# Nanobody substitutions at the surface of a monooxygenase

The target was an antibiotic biosynthesis monooxygenase from Actinomycetota, possibly one domain of the full protein.

Target sequence: MIIVSGFLRVDPSQRGAYLEAALDVIRAARAASGCLDFCLSADPLEEDRINIVEHWESLESVEAFRGSGPSEDQQSTITEASVTQHEIASSISLT

Starting nanobody (VHH): QLQLQESGPGLVKPSETLSLTCTVSGGSVITHGTYWGWIRQPPGKGLEWIGDINYNGITNYNPSLENRVTISVDTSKNQFSLKLSSVTAADTAVYYCARVQFIGGIRSSNGVRGQGTLVTVSS

Backbone model:
Amino acid sequence: MIIVSGFLRVDPSQRGAYLEAALDVIRAARAASGCLDFCLSADPLEEDRINIVEHWESLESVEAFRGSGPSEDQQSTITEASVTQHEIASSISLT
Amino acid sequence: QLQLQESGPGLVKPSETLSLTCTVSGGSVITHGTYWGWIRQPPGKGLEWIGDINYNGITNYNPSLENRVTISVDTSKNQFSLKLSSVTAADTAVYYCARVQFIGGIRSSNGVRGQGTLVTVSS
Repeated sequence: MIIVSGFLRVDPSQRGAYLEAALDVIRAARAASGCLDFCLSADPLEEDRINIVEHWESLESVEAFRGSGPSEDQQSTITEASVTQHEIASSISLT
Repeated sequence: QLQLQESGPGLVKPSETLSLTCTVSGGSVITHGTYWGWIRQPPGKGLEWIGDINYNGITNYNPSLENRVTISVDTSKNQFSLKLSSVTAADTAVYYCARVQFIGGIRSSNGVRGQGTLVTVSS
């Protein structure tokens, strides 16, 4: 099981537009085979920050999604990115 | 410090195959979640993404070029390569190799690419 988590930063005046443009990517990811969750969210405290959480059944499923995704270059708006992919050894439900 | 350097012929004849190699130093092509890609910029035009590959050999190609493009990786030499077949004058461009990362599902070079090499297609 794969978790991809972290954040990216954009100019605060462009965060809303960035998230609006990302809606198609979010919809495509959530429809993709093996996607358990896919979230890009505005940080409630830092105006330039977008939080990222992805949850995938397997490495195979996340790589298949990345291979089929659109070729968009949004690097001109991203000022910082810190995103890590984790292989999960075990999971415990808290609910 | 991760560095990428393009190498290969600067002149290719029409109908032949353009072949470039990218040597990675200061890091490894064997990196999970990372793709190694090729971008080009024709004279007076914008950047065009050609394709990318991960260390397991999974490739993604620009649909407009996919019938002519082959990207490969050589983990023993810490290199990856581009072959573009059946070239024409329209393939004259500055070619860059780049590290590709997926940030929120979107491809980004994040500013990590080589200095570029001009390839001219001419008789």

The site combined hydrophobic strand residues of the target, including Leu8, Phe38, Leu40, Ile52 and Ala81, with a more polar stretch of helix and loop from Glu60 to Ser76. Initially, binder Asn60 in CDR2 rested against target Gly67. In CDR3, Phe102 lay against target Arg66, Ile103 met target Leu8 and Ala81, and Arg107 hydrogen-bonded to the target backbone at Arg66 and Pro70. Numbering is sequential along each chain and follows no antibody scheme.

All structures and binding outcomes here were predicted, and none was measured. Each candidate was built from, and compared with, the best design so far, called the incumbent.

## 1. N56R

Binder Asn56, in CDR2, had no consistent contact with the target. Replacing it with arginine was expected to help, and the candidate became the incumbent. Arg56 formed a salt bridge with target Glu63, and binder Asn54 gained a hydrogen bond to the same glutamate. The longer, positive side chain probably reached a carboxylate that asparagine could not.

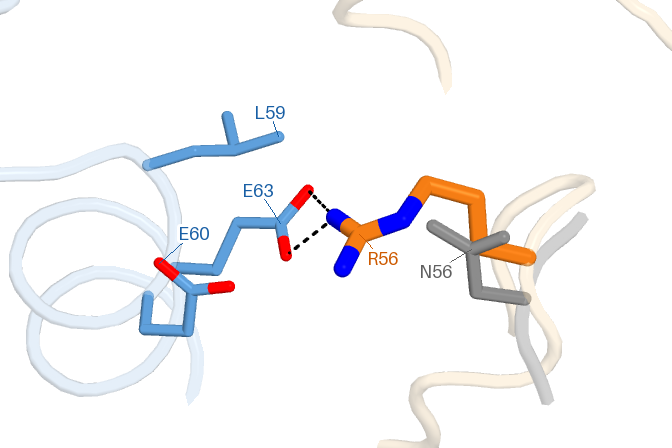
N56R is shown with the old side chain in gray, the new one in orange, and target Leu59, Glu60 and Glu63 in blue. The close-ups each come from a single predicted structure, whose polar contacts are dashed; the discussion ignores those that don't recur across predictions.

## 2. G105W

Gly105, in the binder's CDR3, grazed target Val25, Phe38, Glu54 and Phe65. Tryptophan here was expected to hurt badly, so the incumbent stayed. The prediction gave no reliable placement for the nanobody. Despite the hydrophobic neighbors, the rigid indole may have been too bulky, or the loop may have needed glycine's backbone freedom.

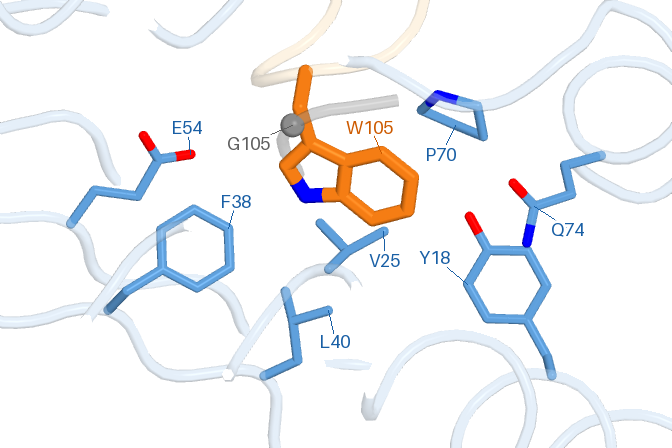
G105W is shown with target Tyr18, Val25, Phe38, Leu40 and Glu54.

## 3. G104A+R107L

Within CDR3, Gly104 lightly touched target Val25, Phe38, Leu40, Ile52 and Glu54, while Arg107 in this incumbent only skimmed target Arg66, Pro70, Ser71 and Glu72. Together the substitutions were expected to hurt severely, and neither was kept. No dependable complex emerged. An added methyl group might have crowded the loop, and leucine lacks arginine's hydrogen-bonding groups, but the effects could not be separated.

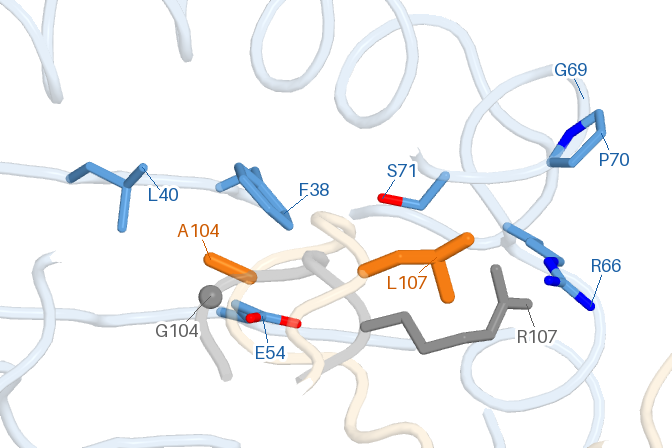
G104A+R107L appears with target Phe38, Leu40, Glu54, Arg66 and Pro70.

## 4. G105M

Methionine replaced binder Gly105, which lay loosely beside target Val25, Phe38, Glu54 and Phe65. This was expected to hurt greatly, and the incumbent stood. The bound arrangement was uncertain. Because methionine is slimmer and more flexible than tryptophan, ring bulk alone seemed an insufficient explanation for this position's sensitivity.

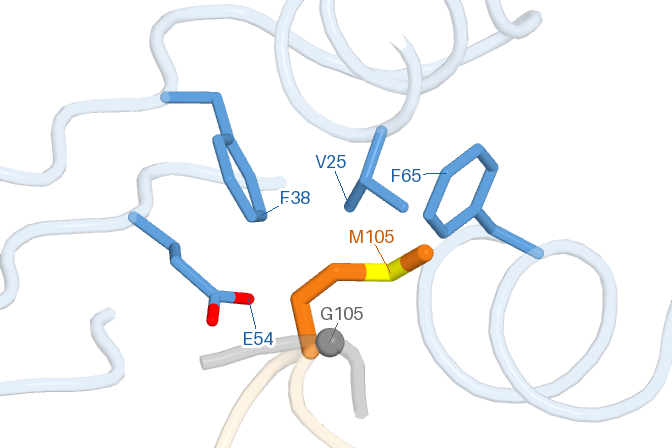
G105M is drawn among target Val25, Phe38, Glu54 and Phe65.

## 5. Y35N+R107Y

Tyr35 in CDR1 made marginal contact with target Glu63 and Arg66, as did binder Arg107 with target Arg66 and Pro70 through Glu72. The pair was expected to hurt heavily and was dropped. No trustworthy interface was available to inspect. Loss of the ring at binder position 35, loss of the charge at 107, or both could have been responsible.

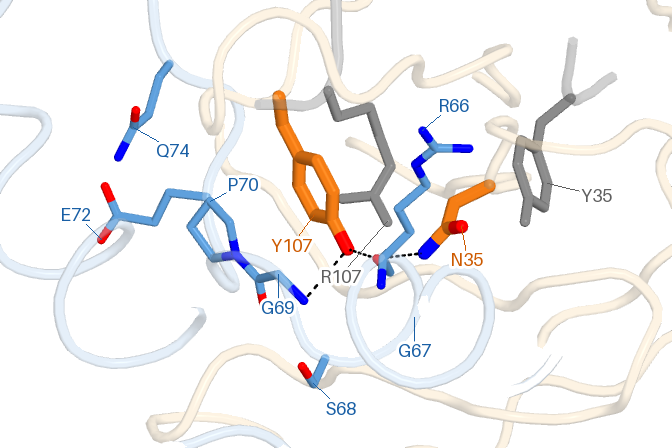
Y35N+R107Y is shown beside target Arg66, Gly67, Pro70, Glu72 and Gln74.

## 6. S108N

Ser108, in CDR3, had no regular partner on the target. Asparagine was expected to help, and it joined N56R in the new incumbent. Asn108 settled against target Gln75. Its slightly longer side chain probably closed a gap while remaining polar enough to suit a glutamine neighbor.

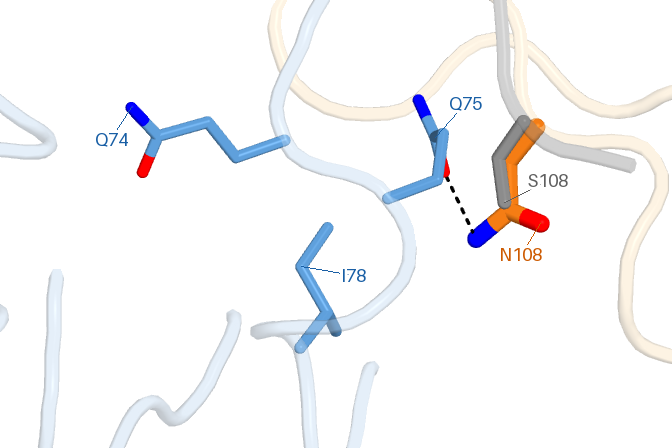
S108N appears with target Gln74, Gln75 and Ile78.

## 7. N60D+F102P

Binder Asn60 rested on target Gly67, and binder Phe102 on target Arg66. Changing them to aspartate and proline was expected to hurt sharply, leaving the incumbent in place. The nanobody could not be positioned with confidence. Proline removes the aromatic surface and restricts the backbone, which plausibly disturbed CDR3, although the new negative charge in CDR2 may also have contributed.

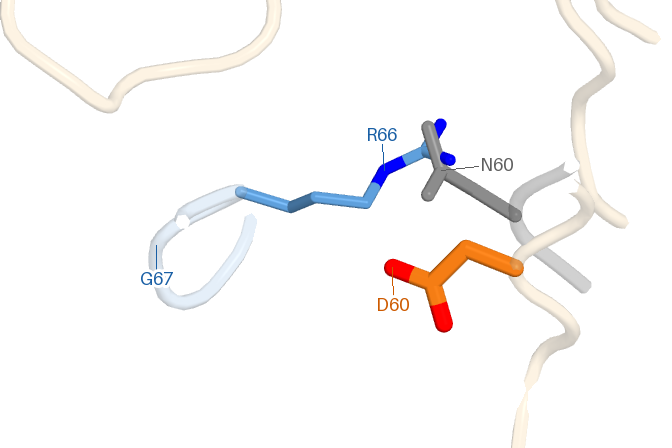
N60D is shown next to target Arg66 and Gly67.

## 8. I58N+N108R

Ile58 in CDR2 brushed target Glu63, while binder Asn108 lay against target Gln75. These substitutions were expected to hurt and were not carried forward. Asn58 still only brushed the glutamate, whereas Arg108 packed against target Ile78 instead of Gln75. Arginine may have been too long for the earlier contact, but a cost from making binder position 58 polar could not be excluded.

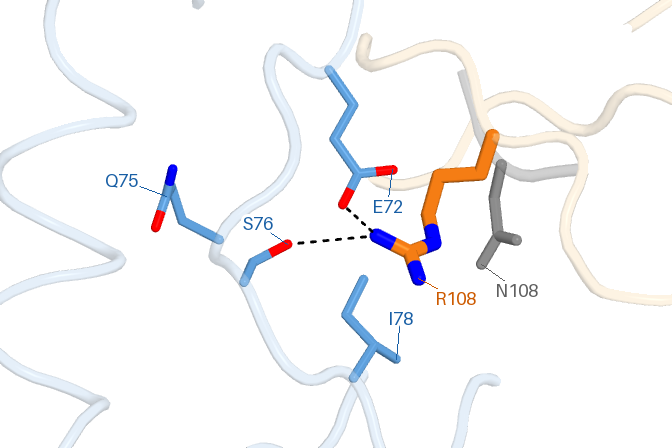
N108R is drawn with target Glu72, Gln75, Ser76 and Ile78.

## 9. G104L

Binder Gly104 sat in faint contact with target Val25, Phe38, Leu40, Ile52 and Glu54. Leucine alone was expected to hurt greatly and was rejected. No credible binding geometry was found. The largely hydrophobic surroundings looked suitable for leucine, but a glycine with light contacts can mark a place where the backbone turns tightly or passes close to the target.

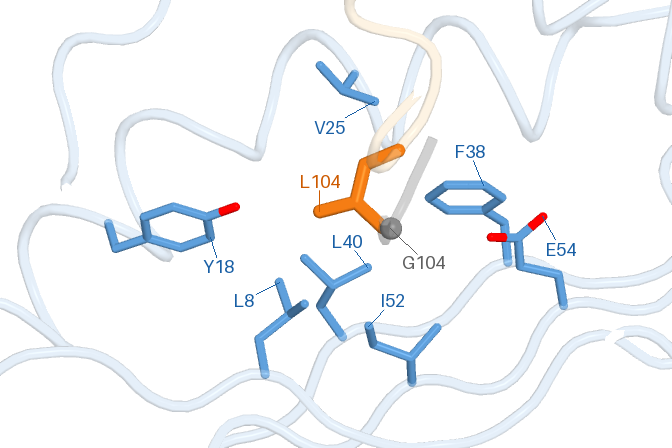
G104L appears among target Leu8, Val25, Phe38, Leu40, Ile52 and Glu54.

## 10. G104W

Tryptophan replaced the same binder glycine, over the target patch around Phe38, Leu40 and Ile52. The substitution was expected to hurt severely, and the incumbent was retained. The complex again lacked a reliable model. An aromatic side chain had failed much as an aliphatic one had, suggesting that glycine's size or flexibility mattered more than added hydrophobic surface.

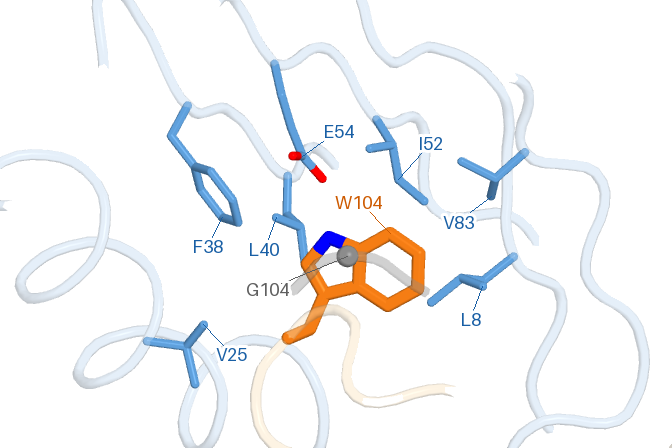
G104W is shown with target Leu8, Phe38, Leu40, Ile52 and Val83.

## 11. R107K

In this incumbent, binder Arg107 hydrogen-bonded to the backbone of target Arg66 and made a backbone hydrogen bond to target Gln75. Lysine was expected to hurt, so arginine stayed. Lys107 preserved the bond to Gln75 but lost the one to Arg66, while binder Tyr35 gained a bond to the backbone of target Glu63. Positive charge alone was apparently insufficient, and the reach and geometry of the guanidinium group probably mattered.

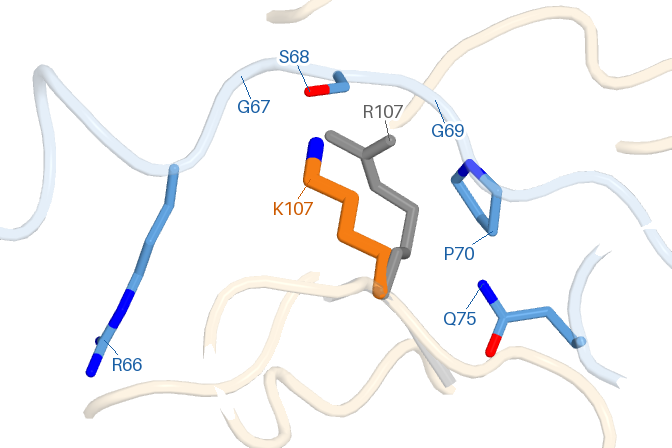
R107K is drawn beside target Arg66 through Pro70 and Gln75.

## 12. Y35E+F102E

Binder Tyr35 grazed target Glu63 and Arg66, and binder Phe102 leaned on that same arginine. Glutamate at both positions was expected to hurt badly, and the candidate was discarded. No convincing complex was obtained. Although a carboxylate can pair with arginine, the loss of aromatic packing or repulsion from target Glu63 may have dominated. Neither substitution could be blamed individually.

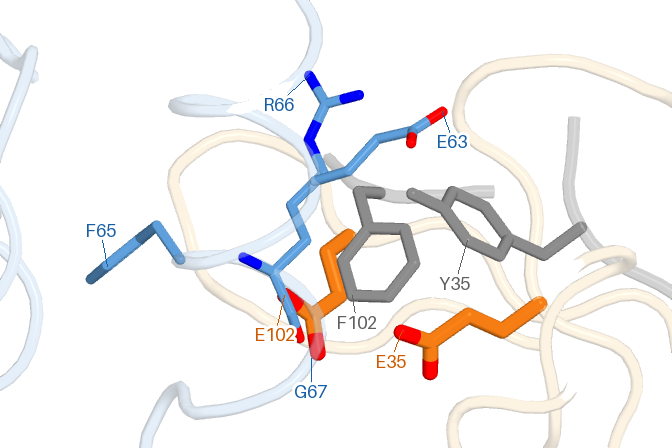
Y35E+F102E appears with target Glu63, Phe65, Arg66 and Gly67.

## 13. I103R

Ile103, in CDR3, nestled against target Leu8 and Ala81. Arginine in its place was expected to hurt heavily and was not adopted. The nanobody's position on the target became uncertain. A likely cause was the cost of pulling a charged group out of water and into a nonpolar patch of the strands.

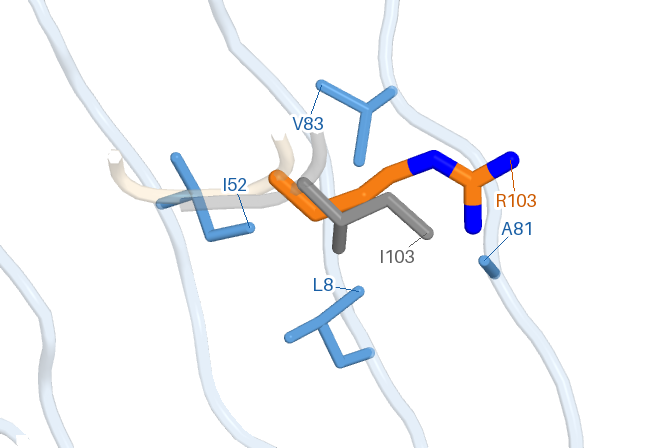
I103R is shown among target Leu8, Ile52, Ala81 and Val83.

## 14. G105R

Arginine replaced binder Gly105, which had glancing contacts with target Val25, Phe38, Glu54 and Phe65. It was expected to hurt, and glycine was kept. Arg105 lay against target Phe65, Arg66 and Gly69. However, binder Ile103 lost its packing with target Ala81, and binder Arg107 lost its bond to the backbone of target Arg66. Unlike tryptophan or methionine, arginine seemed to find room toward the polar stretch, at its neighbors' expense.

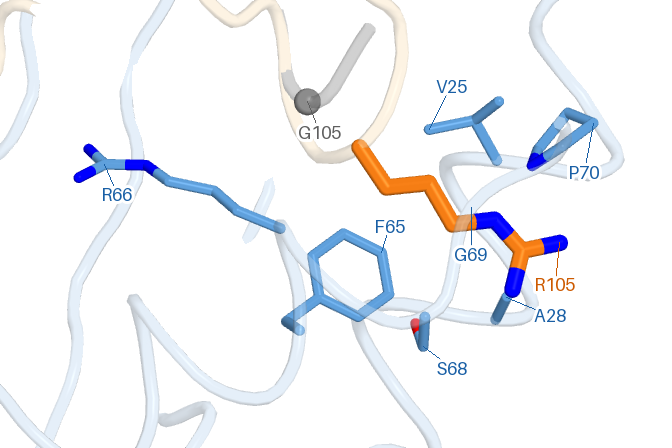
G105R is drawn with target Val25, Phe65, Arg66 and Gly69.

## 15. I106H

Ile106, in CDR3, packed against Val25 on a target helix. Histidine was expected to hurt, and the incumbent held. His106 kept that contact and added target Gln74. Elsewhere, binder Trp49 met target Ser71, binder Arg107 formed a backbone-to-backbone hydrogen bond with target Gln74, and binder Ser109 bonded to target Asp73. These gains did not explain the outcome, though a polar ring may be a poorer partner for valine.

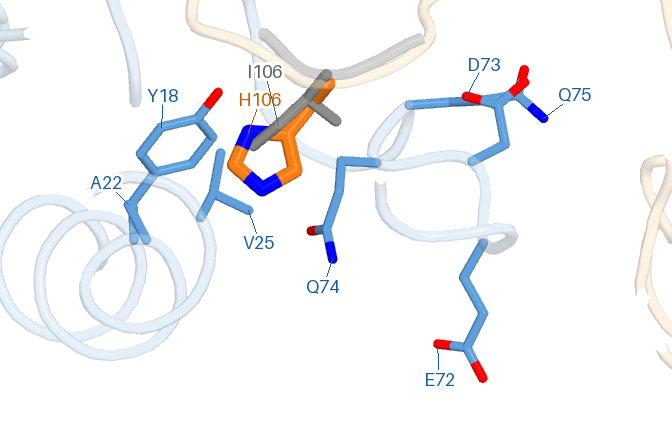
I106H appears with target Tyr18, Ala22, Val25, Asp73 and Gln74.

## 16. H32K+N60S

His32 in CDR1 had no persistent target contact, while Asn60 in CDR2 rested on target Gly67. The combination was expected to help, and both substitutions entered the incumbent. Lys32 still lacked a steady partner, and Ser60 stayed on Gly67. New packing appeared between binder Arg56 and target Glu63, and between binder Ile106 and target Gln75. The smaller serine may have allowed a closer approach, or lysine may have complemented the acidic target from a distance. Neither was tested alone.

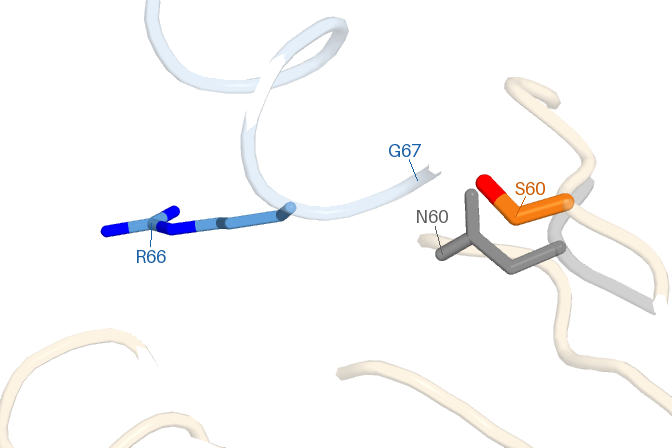
N60S is shown beside target Arg66 and Gly67.

## 17. G104L+N108S

Binder Gly104 still skimmed target Val25, Phe38, Leu40, Ile52 and Glu54, and binder Asn108 lay against target Gln75. This pair was expected to hurt greatly and was set aside. Leu104 packed against target Phe38, Leu40 and Ile52, and Ser108 hydrogen-bonded to target Gln75. Meanwhile, binder Arg56 and Ile103 lost their packing with target Glu63 and Ala81, respectively. Accommodating leucine may have displaced the rest of the interface. Earlier single substitutions had favored both Gly104 and Asn108, so both changes probably contributed.

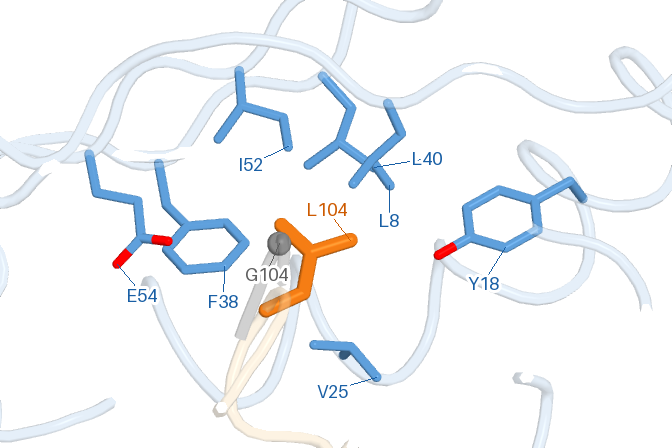
G104L is drawn among target Tyr18, Val25, Phe38, Leu40 and Ile52.

## The resulting design

The overall best was candidate 16, carrying H32K+N56R+N60S+S108N. It was predicted to be far better than the starting nanobody, although its modelled interface was only moderately confident.

Final sequence: QLQLQESGPGLVKPSETLSLTCTVSGGSVITKGTYWGWIRQPPGKGLEWIGDINYRGITSYNPSLENRVTISVDTSKNQFSLKLSSVTAADTAVYYCARVQFIGGIRNSNGVRGQGTLVTVSS

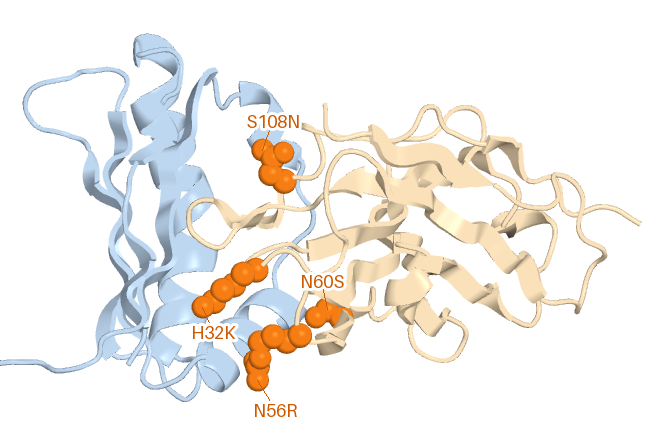
The whole final complex is shown with the target in pale blue, the binder in pale orange, and side chains that differ from the start as orange spheres.

## What this target wants from a binder

The predictions favored a CDR3 with hydrophobic side chains flanking a pair of glycines. Aromatic Phe102 lay on target Arg66, aliphatic Ile103 covered target Leu8, Ile78 and Ala81, and Ile106 met target Val25 and Gln75. Polar residues followed: Arg107 bonded to the target's Arg66 backbone and to Gln75, compact Asn108 packed against target Gln75, and Ser109 bonded to target Glu72.

Outside CDR3, they favored a long, positive side chain at binder position 56, where arginine paired with target Glu63 and packed against target Leu59. Binder Asn54 also bonded to that glutamate, binder Tyr35 bonded to target Arg66, and a small polar residue at binder position 60 sat on target Gly67. Binder Ser60 and Lys32 were supported only as a pair.

The predictions argued against enlarging binder Gly104 or Gly105, placing arginine at 103 or histidine at 106, and exchanging Arg107 even for lysine. Replacing binder Tyr35 or Phe102 also looked risky, though that evidence came only from paired substitutions. New contacts tended to be favored when they extended the interface and left its existing packing intact.